# Mutating a nanobody against an archaeal nucleotidyl transferase domain protein

The target is a polymerase nucleotidyl transferase domain-containing protein from Candidatus Woesearchaeota archaeon.

Target sequence: MKMPTEKENEALLLIFKDFSSDYNANSISKKLNITPRGSLKILNSLYSEKTLVRKKLGKAIFYKVDFEDNYAKKLVETLLIKESKEKTARWLHEFGGLAETAQIVLIYGSTVRNYDKAKDIDLLVIIEKERYKEVKKFIDEKNNISYKPIHPLIMTLSDLEKNLKNKNPAMINAIRESYVLHGHDKMIEVVKNVTSF

Starting nanobody (VHH), numbered sequentially along the chain: QVKLQESGGGLVQPGESLTLSCAVSVRGFGFYVMGWYRQAPGKQREMVASIISSGRAEYLDSVKGRFTVSRDNTKNTVKLQMNSLKPEDTAIYYCNARPMSTINGDNYWGQGTQVTVSS

Co-folded model of the target and the binder:
Amino acid sequence: MKMPTEKENEALLLIFKDFSSDYNANSISKKLNITPRGSLKILNSLYSEKTLVRKKLGKAIFYKVDFEDNYAKKLVETLLIKESKEKTARWLHEFGGLAETAQIVLIYGSTVRNYDKAKDIDLLVIIEKERYKEVKKFIDEKNNISYKPIHPLIMTLSDLEKNLKNKNPAMINAIRESYVLHGHDKMIEVVKNVTSF
Amino acid sequence: QVKLQESGGGLVQPGESLTLSCAVSVRGFGFYVMGWYRQAPGKQREMVASIISSGRAEYLDSVKGRFTVSRDNTKNTVKLQMNSLKPEDTAIYYCNARPMSTINGDNYWGQGTQVTVSS
């Protein structure tokens, strides 16, 4: 079994994070800035390794992550961990204390795109309701020493799934432009639960 | 901190129109359900219209077809266009912001603006 190429990994993560979009060879080629033939080769390779599923809609073939395949889920999890380590190592350390109280922790928005230009740190924290005081105390303490304000959006797992199922544009955009700091397996299950072919 | 400021209320004749506006100071405006509520003397506050960030709106049955809610997610504003006003529309109208999270279910309210439709 051949490990995916860098472009194959990029395509897989794009399809995972932008789960609300219908991706085909042409749209992937535009997003990754590659030829349509290169895009088709990548998508066919991922499909043949059972990391993607596909469905014909009219003349086009659309792709989604194969959430029923354990290798596909583990690959997505590994890629999410790798990108967070590469792009957000400082924040992994700074917010690591949330791992005991939160189910999912994401950093998103302008912080992800360009930290130096961002006015604020946008954090999405998924918890059980009983954990709210602990989580708020942790974030408030971090805010006392932070150079940029930390703005947490705190909700339950049910709140997150409802917002995504209802196609709330703000929530969809936040997931699309995020790095997972904690709860990668739970985040994959959320995307599985709100993704349909 | 969420701050809401309504404007546009006033005294009008039956059949006339008013536009209410709400300026909202909040981070993450797109994560709030915005709404207009009204309260007439001696009555409970009732939802008149609500609108999510996609633009999908819901209305009180008695105002459907006459009132239109809209929001501008870049300017953080909410508007209520009220056409064909009737005396029974007389009330204080409140702008409301409700987070899409159930954990901190804080509703935020403006001070209200009076709408009076003469009989």
């Amino acid at each position: 079994m051949k490990m995916p190429t860098e472009k194959e990994n990029e395509a897989l993560l794009l399809i995972f994070k932008d789960f609300s979009s219908d991706y085909n060879a042409n749209s992937i080629s535009k997003k990754l800035n590659i030829t349509p033939r290169g895009s088709l080769k990548i998508l066919n390779s991922l499909y043949s390794e059972k990391t993607l599923v596909r469905k014909k809609l009219g003349k086009a073939i659309f792709y989604k992550v194969d959430f029923e395949d354990n290798y596909a889920k583990k690959l997505v999890e590994t890629l999410l961990i790798k990108e967070s380590k590469e792009k957000t190592a400082r924040w992994l350390h700074e917010f690591g204390g949330l791992a005991e109280t939160a189910q999912i922790v994401l950093i998103y928005g302008s912080t992800v795109r360009n930290y130096d230009k961002a006015k604020d740190i946008d954090l999405l924290v998924i918890i059980e309701k009983e954990r709210y005081k602990e989580v708020k105390k942790f974030i408030d303490e971090k805010n006392n020493i932070s150079y940029k304000p930390i703005h947490p959006l705190i909700m339950t797992l049910s709140d997150l799934e409802k917002n995504l199922k209802n196609k709330n544009p703000a929530m969809i955009n936040a997931i699309r432009e995020s790095y997972v700091l904690h709860g990668h397996d739970k985040m994959i299950e959320v995307v599985k639960n709100v993704t349909s072919f | 901190q969420v701050k809401l400021q309504e404007s546009g209320g006033g005294l009008v004749q039956p059949g006339e129109s008013l536009t209410l506006s709400c300026a909202v100071s909040v981070r993450g405006f797109g994560f709030y359900v915005m709404g207009w509520y009204r309260q007439a003397p001696g009555k409970q506050r009732e939802m008149v219209a609500s609108i999510i960030s996609s633009g999908r709106a819901e209305y009180l049955d008695s105002v459907k077809g006459r009132f239109t809610v809209s929001r501008d997610n870049t300017k953080n504003t909410v508007k209520l266009q009220m056409n064909s006003l009737k005396p029974e529309d007389t009330a204080i109208y409140y702008c409301n912001a409700r987070p899409m999270s159930t954990i901190n279910g804080d509703n935020y309210w403006g001070q209200g603006t009076q709408v009076t439709v003469s009989s």

All structures and binding changes here are computational predictions, and none has been checked by experiment.

1. What happens when the nanobody's CDR3 loop carries the mutation Ser101 to Gly? Prediction: the modelled interface deteriorates. Serine hydrogen bonds to the backbone of target Ile154 and rests against Met155, whereas glycine only grazes target Asp159. Lost contacts and a more flexible loop could both contribute.

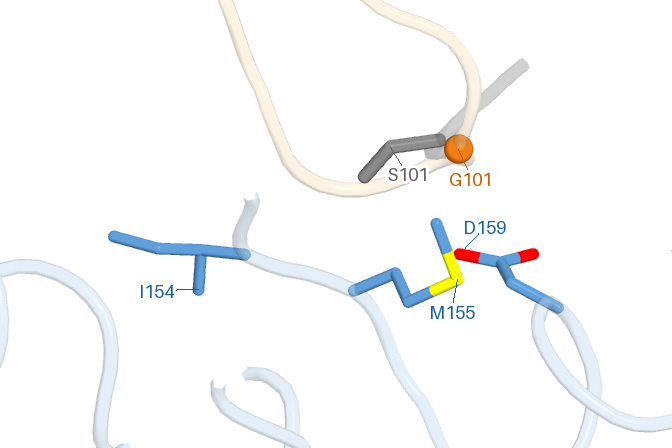
Ser101 to Gly, with the old side chain in gray, the new residue in orange, and target Ile154, Met155 and Asp159 in blue. Here and below, any dashes link polar atoms that lie close in one sampled model; a bond that most other predictions lack is treated as absent in the text.

2. How does Ser101 to Glu fare? Prediction: modelled binding is essentially unchanged, and the parent sequence, the best design so far, keeps serine. Glutamate trades serine's contacts for target Asp159, Lys162 and a backbone hydrogen bond to Asn163, though Asp159 shares its negative charge. Binder Thr102 loses its hold on Asp159, while binder Ile103 and Asn104 gain hydrogen bonds to the target backbone. The gains and losses appear to cancel.

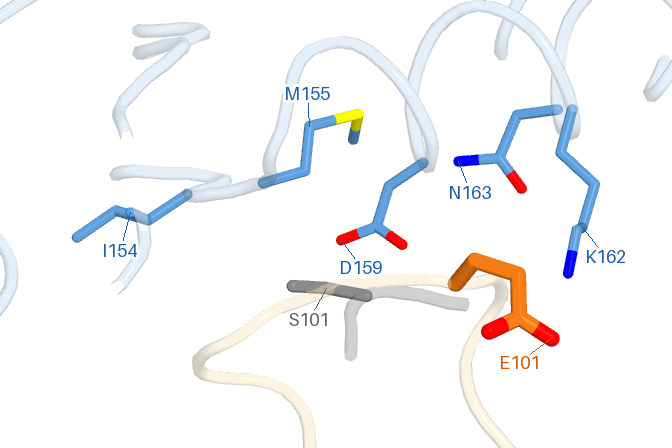
Ser101 to Glu, with target Ile154, Met155, Asp159, Lys162 and Asn163.

3. What does Arg27 to Gly do in CDR1? Prediction: computed affinity falls. Arginine lies against target Asp120 and His151 and forms salt bridges with Asp120 and Asp122. Glycine retains only a faint contact with His151, so the likely cost is leaving this acidic patch without a positive partner.

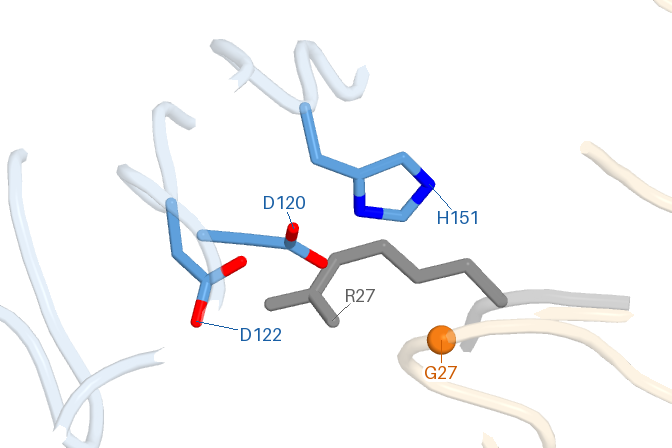
Arg27 to Gly, with target Asp120, Asp122 and His151.

4. What follows from Phe31 to Arg, also in CDR1? Prediction: modelled binding is greatly reduced. Phenylalanine sits on a hydrophobic patch formed by target Leu153, Ala170 and Met171. With arginine, the nanobody cannot be placed reliably, so its contacts are unknown. A charged group is plausibly a poor match for this nonpolar surface.

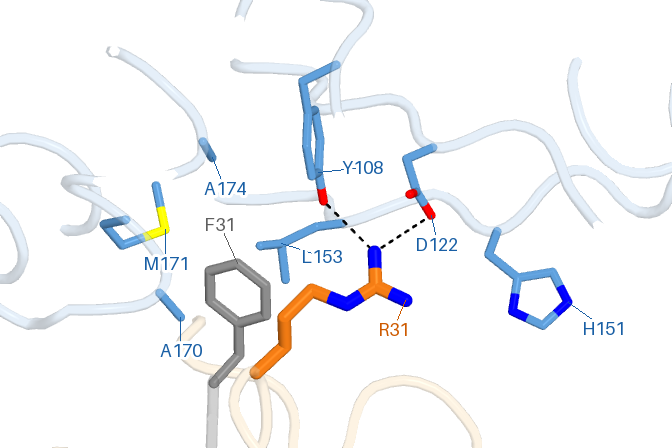
Phe31 to Arg, with target residues including Leu153, Ala170 and Met171.

5. How does the interface respond to Ile103 to Met in CDR3? Prediction: the mutation is expected to be harmful. Isoleucine nestles among target Ile127, Lys129, Tyr132, Met155 and Thr156. Methionine reaches all of these and Ile154 too, so the contacts alone do not explain the result. The stiffer, branched isoleucine may simply fit the pocket better.

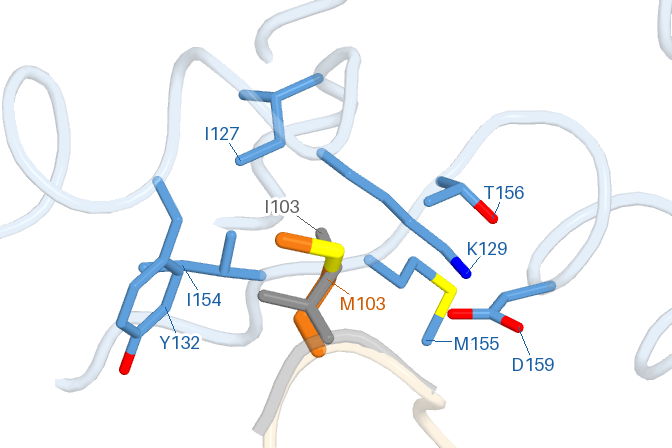
Ile103 to Met, with target Ile127, Lys129, Tyr132, Ile154, Met155 and Thr156.

6. What is the effect of Arg27 to Asn? Prediction: modelled binding is reduced. Asparagine still meets target His151 and forms a hydrogen bond with Asp122, but the salt bridges to Asp120 and Asp122 are gone. Together with the glycine trial, this suggests that arginine's charge and reach matter here.

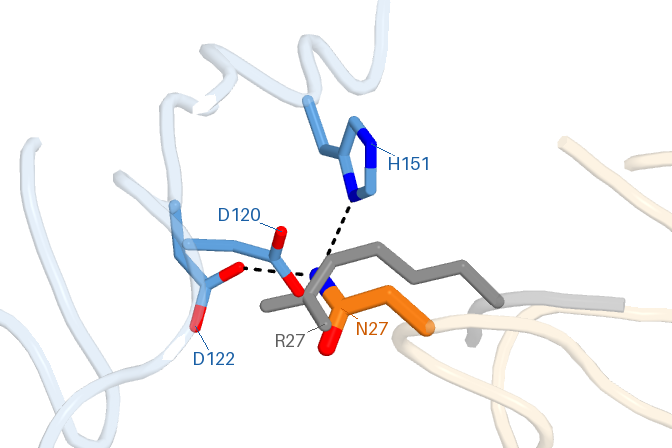
Arg27 to Asn, with target Asp120, Asp122 and His151.

7. What about Ile103 to Tyr? Prediction: the modelled interface deteriorates sharply. Isoleucine occupies the pocket around target Ile127, Tyr132 and Met155, but the tyrosine variant yields no trustworthy arrangement of the complex. Its ring may be too bulky, which would agree with the methionine trial in pointing to a pocket selective for shape.

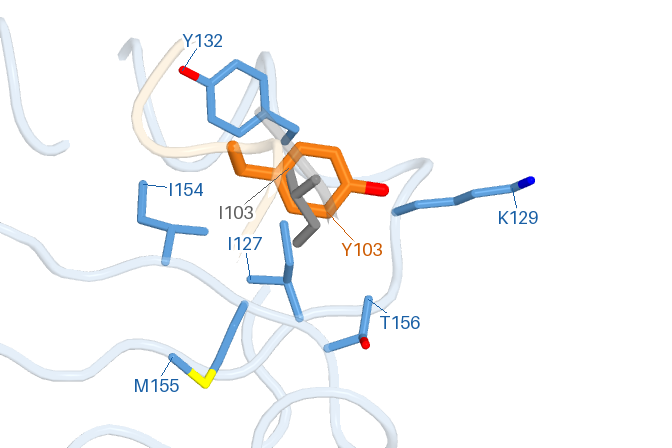
Ile103 to Tyr, with target residues including Ile127, Tyr132 and Met155.

8. How does Met100 to Val in CDR3 turn out? Prediction: computed affinity rises, and Val100 enters the parent sequence. Methionine touches target Asn163 and makes a backbone hydrogen bond to it, while valine keeps the contact without the bond. That does not account for the gain. One possibility is that a short, branched side chain steadies the loop.

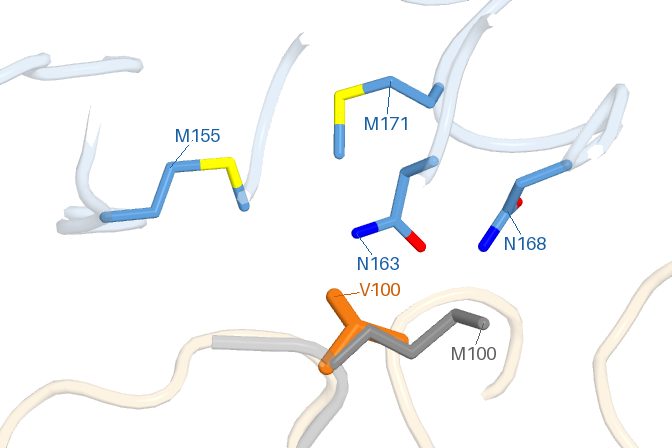
Met100 to Val, with target Met155, Asn163, Asn168 and Met171.

9. What happens with Gly30 to Ser in CDR1? Prediction: the mutation is expected to be very harmful. In the parent sequence, the glycine backbone hydrogen bonds to target Asn168. Serine loses that bond and merely brushes target Ala170. Glycine allows close approaches and unusual backbone angles, and this loop may depend on either.

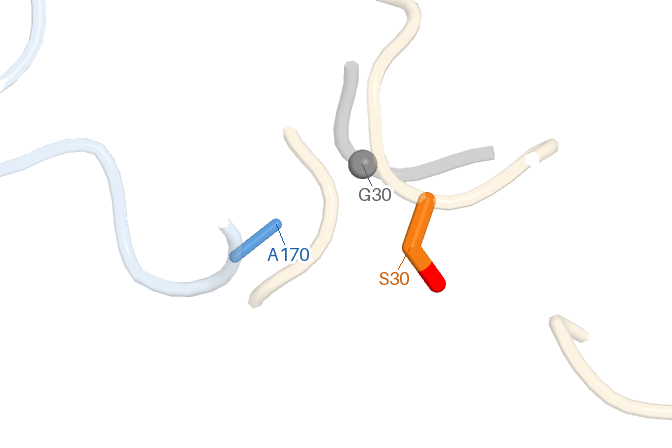
Gly30 to Ser, with target Ala170.

10. What does Thr102 to Arg do in CDR3? Prediction: computed affinity falls. Threonine rests against target Asp159 and hydrogen bonds to it through both backbone and side chain. Arginine keeps only the backbone bond and brings its positive charge near target Lys162. Despite the acidic neighbor, it seems to exchange a close polar fit for repulsion.

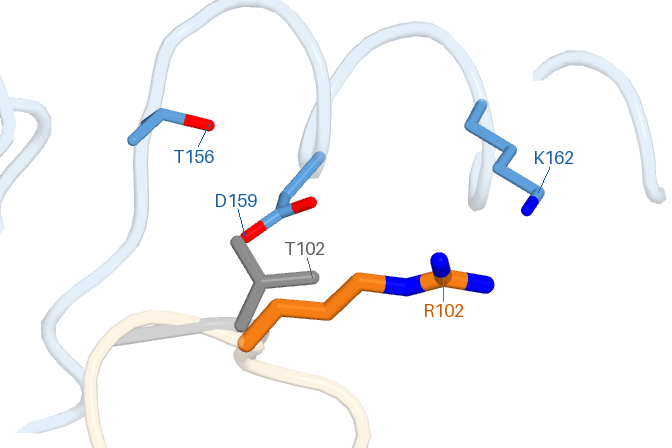
Thr102 to Arg, with target Thr156, Asp159 and Lys162.

11. How does Phe31 to Met compare with the parent sequence? Prediction: modelled binding is reduced. Both side chains contact target Leu153, Ala170 and Met171, so no lost partner explains the difference. A flat, rigid ring may cover this patch more effectively than a flexible chain does.

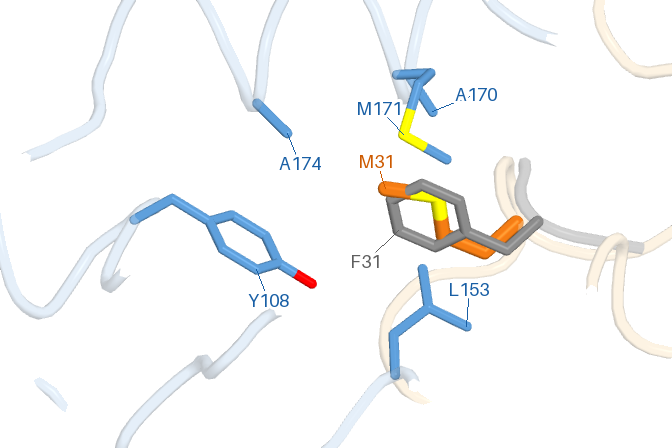
Phe31 to Met, with target Tyr108, Leu153, Ala170, Met171 and Ala174.

12. What comes of Ser101 to Arg? Prediction: the mutation is expected to be roughly harmless, and serine stays. Arginine leaves target Ile154 and Met155 for Asp159, the like-charged Lys162 and Asn163, with a backbone hydrogen bond to the last. Binder Val100 and Thr102 gain packing contacts, while Gly30 and Thr102 lose backbone hydrogen bonds and Arg27 loses some packing. Like glutamate, and unlike glycine, arginine seems to compensate for what it gives up.

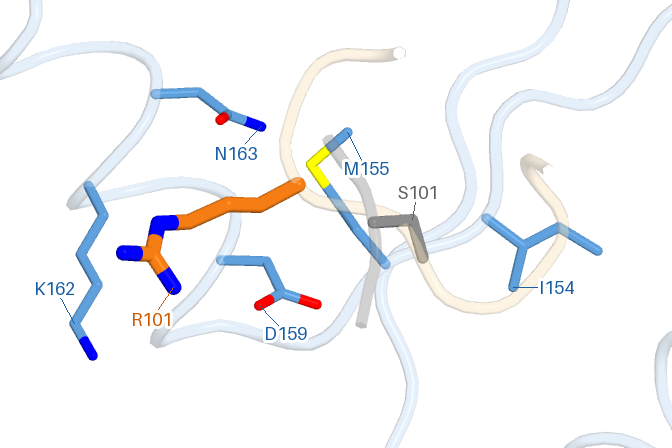
Ser101 to Arg, with target Ile154, Met155, Asp159, Lys162 and Asn163.

13. What is the result of Phe31 to Leu? Prediction: the modelled interface deteriorates. Leucine preserves the contacts with target Leu153, Ala170 and Met171, and binder Arg27 even gains a hydrogen bond to target Ser110, so the contacts leave the decline unexplained. As with methionine, hydrophobic character without the aromatic ring appears insufficient.

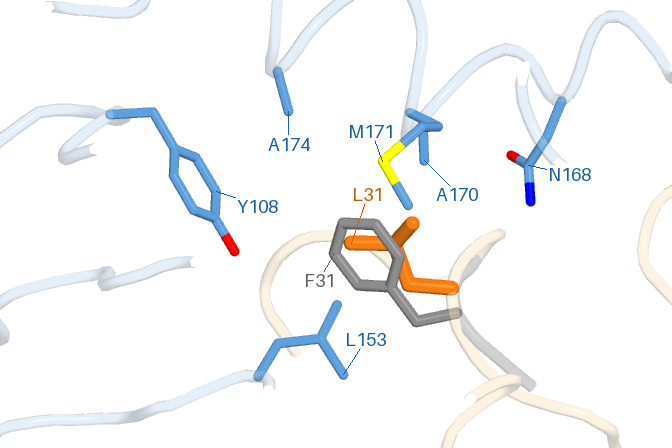
Phe31 to Leu, with target residues including Leu153, Ala170 and Met171.

14. How does Ser53 to Phe fare in CDR2? Prediction: computed affinity falls steeply. In the parent sequence, serine only skims target Asn168, Pro169 and Ala170, whereas phenylalanine lies against Pro169. The added contact may come at the price of crowding, with the ring disturbing how the neighboring binder loops sit.

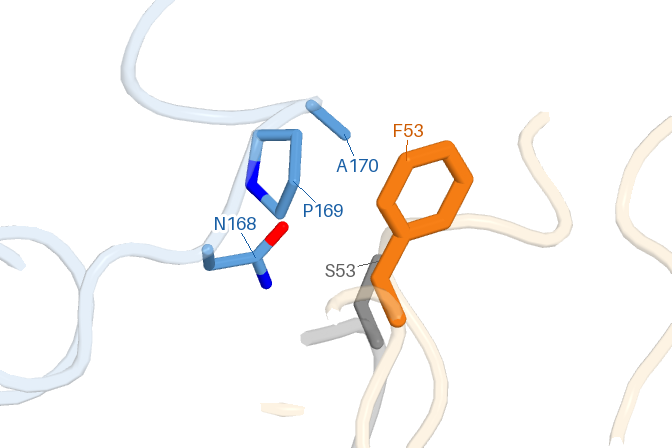
Ser53 to Phe, with target Asn168, Pro169 and Ala170.

15. What does Ile52 to Leu do in CDR2? Prediction: modelled binding is improved, and Leu52 joins the parent sequence. Isoleucine has only a marginal contact with target Asn166, and leucine has no consistent contact with the target. The benefit is therefore not explained by contacts and may be indirect, perhaps through the shape of the loop.

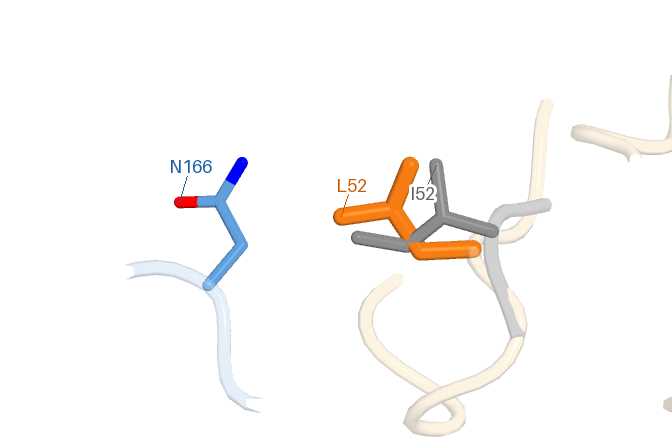
Ile52 to Leu, with target Asn166.

16. What happens with Ser53 to Gln? Prediction: modelled binding is greatly reduced. Serine lightly touches target Asn168 and Pro169, while glutamine settles against Asn168. Since polar glutamine and nonpolar phenylalanine both fare so poorly, size is a likelier cause than polarity.

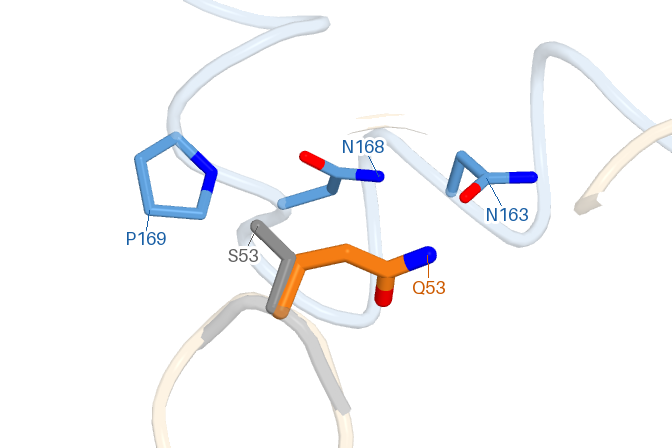
Ser53 to Gln, with target Asn163, Asn168 and Pro169.

The best design overall combines Met100 to Val with Ile52 to Leu. Its predicted binding is much improved over the starting nanobody, and its interface is modelled with confidence.

Final sequence: QVKLQESGGGLVQPGESLTLSCAVSVRGFGFYVMGWYRQAPGKQREMVASILSSGRAEYLDSVKGRFTVSRDNTKNTVKLQMNSLKPEDTAIYYCNARPVSTINGDNYWGQGTQVTVSS

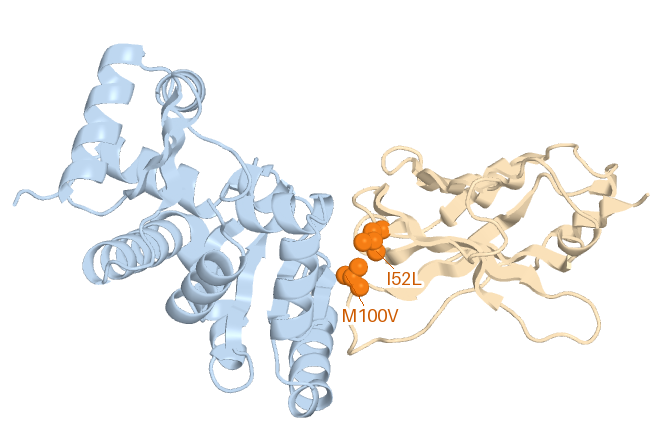
The final complex, with the target in pale blue, the nanobody in pale orange, and the Leu52 and Val100 side chains as orange spheres.

Against this target, the predictions favor an interface carried by CDR1 and CDR3. In CDR1, that means a long, positive Arg27 for target Asp120 and Asp122, a Gly30 whose backbone reaches target Asn168, and an aromatic Phe31 over target Leu153, Ala170 and Met171. In CDR3, it means a small, polar Thr102 for target Asp159 and a branched, hydrophobic Ile103 in the pocket around target Ile127, Tyr132 and Met155.

Binder position 101 is more tolerant, with serine, glutamate and arginine performing similarly, though glycine does worse. The predictions also favor valine at 100 and leucine at 52, possibly because they support the loops, since neither adds a target contact of its own.

The changes most strongly disfavored in the binder are serine at 30, arginine at 31, a large side chain at 53 and tyrosine at 103. The predictions also argue against removing the charge at 27, placing arginine at 102, or substituting methionine or leucine at 31 and methionine at 103, even though those hydrophobic replacements keep their target contacts.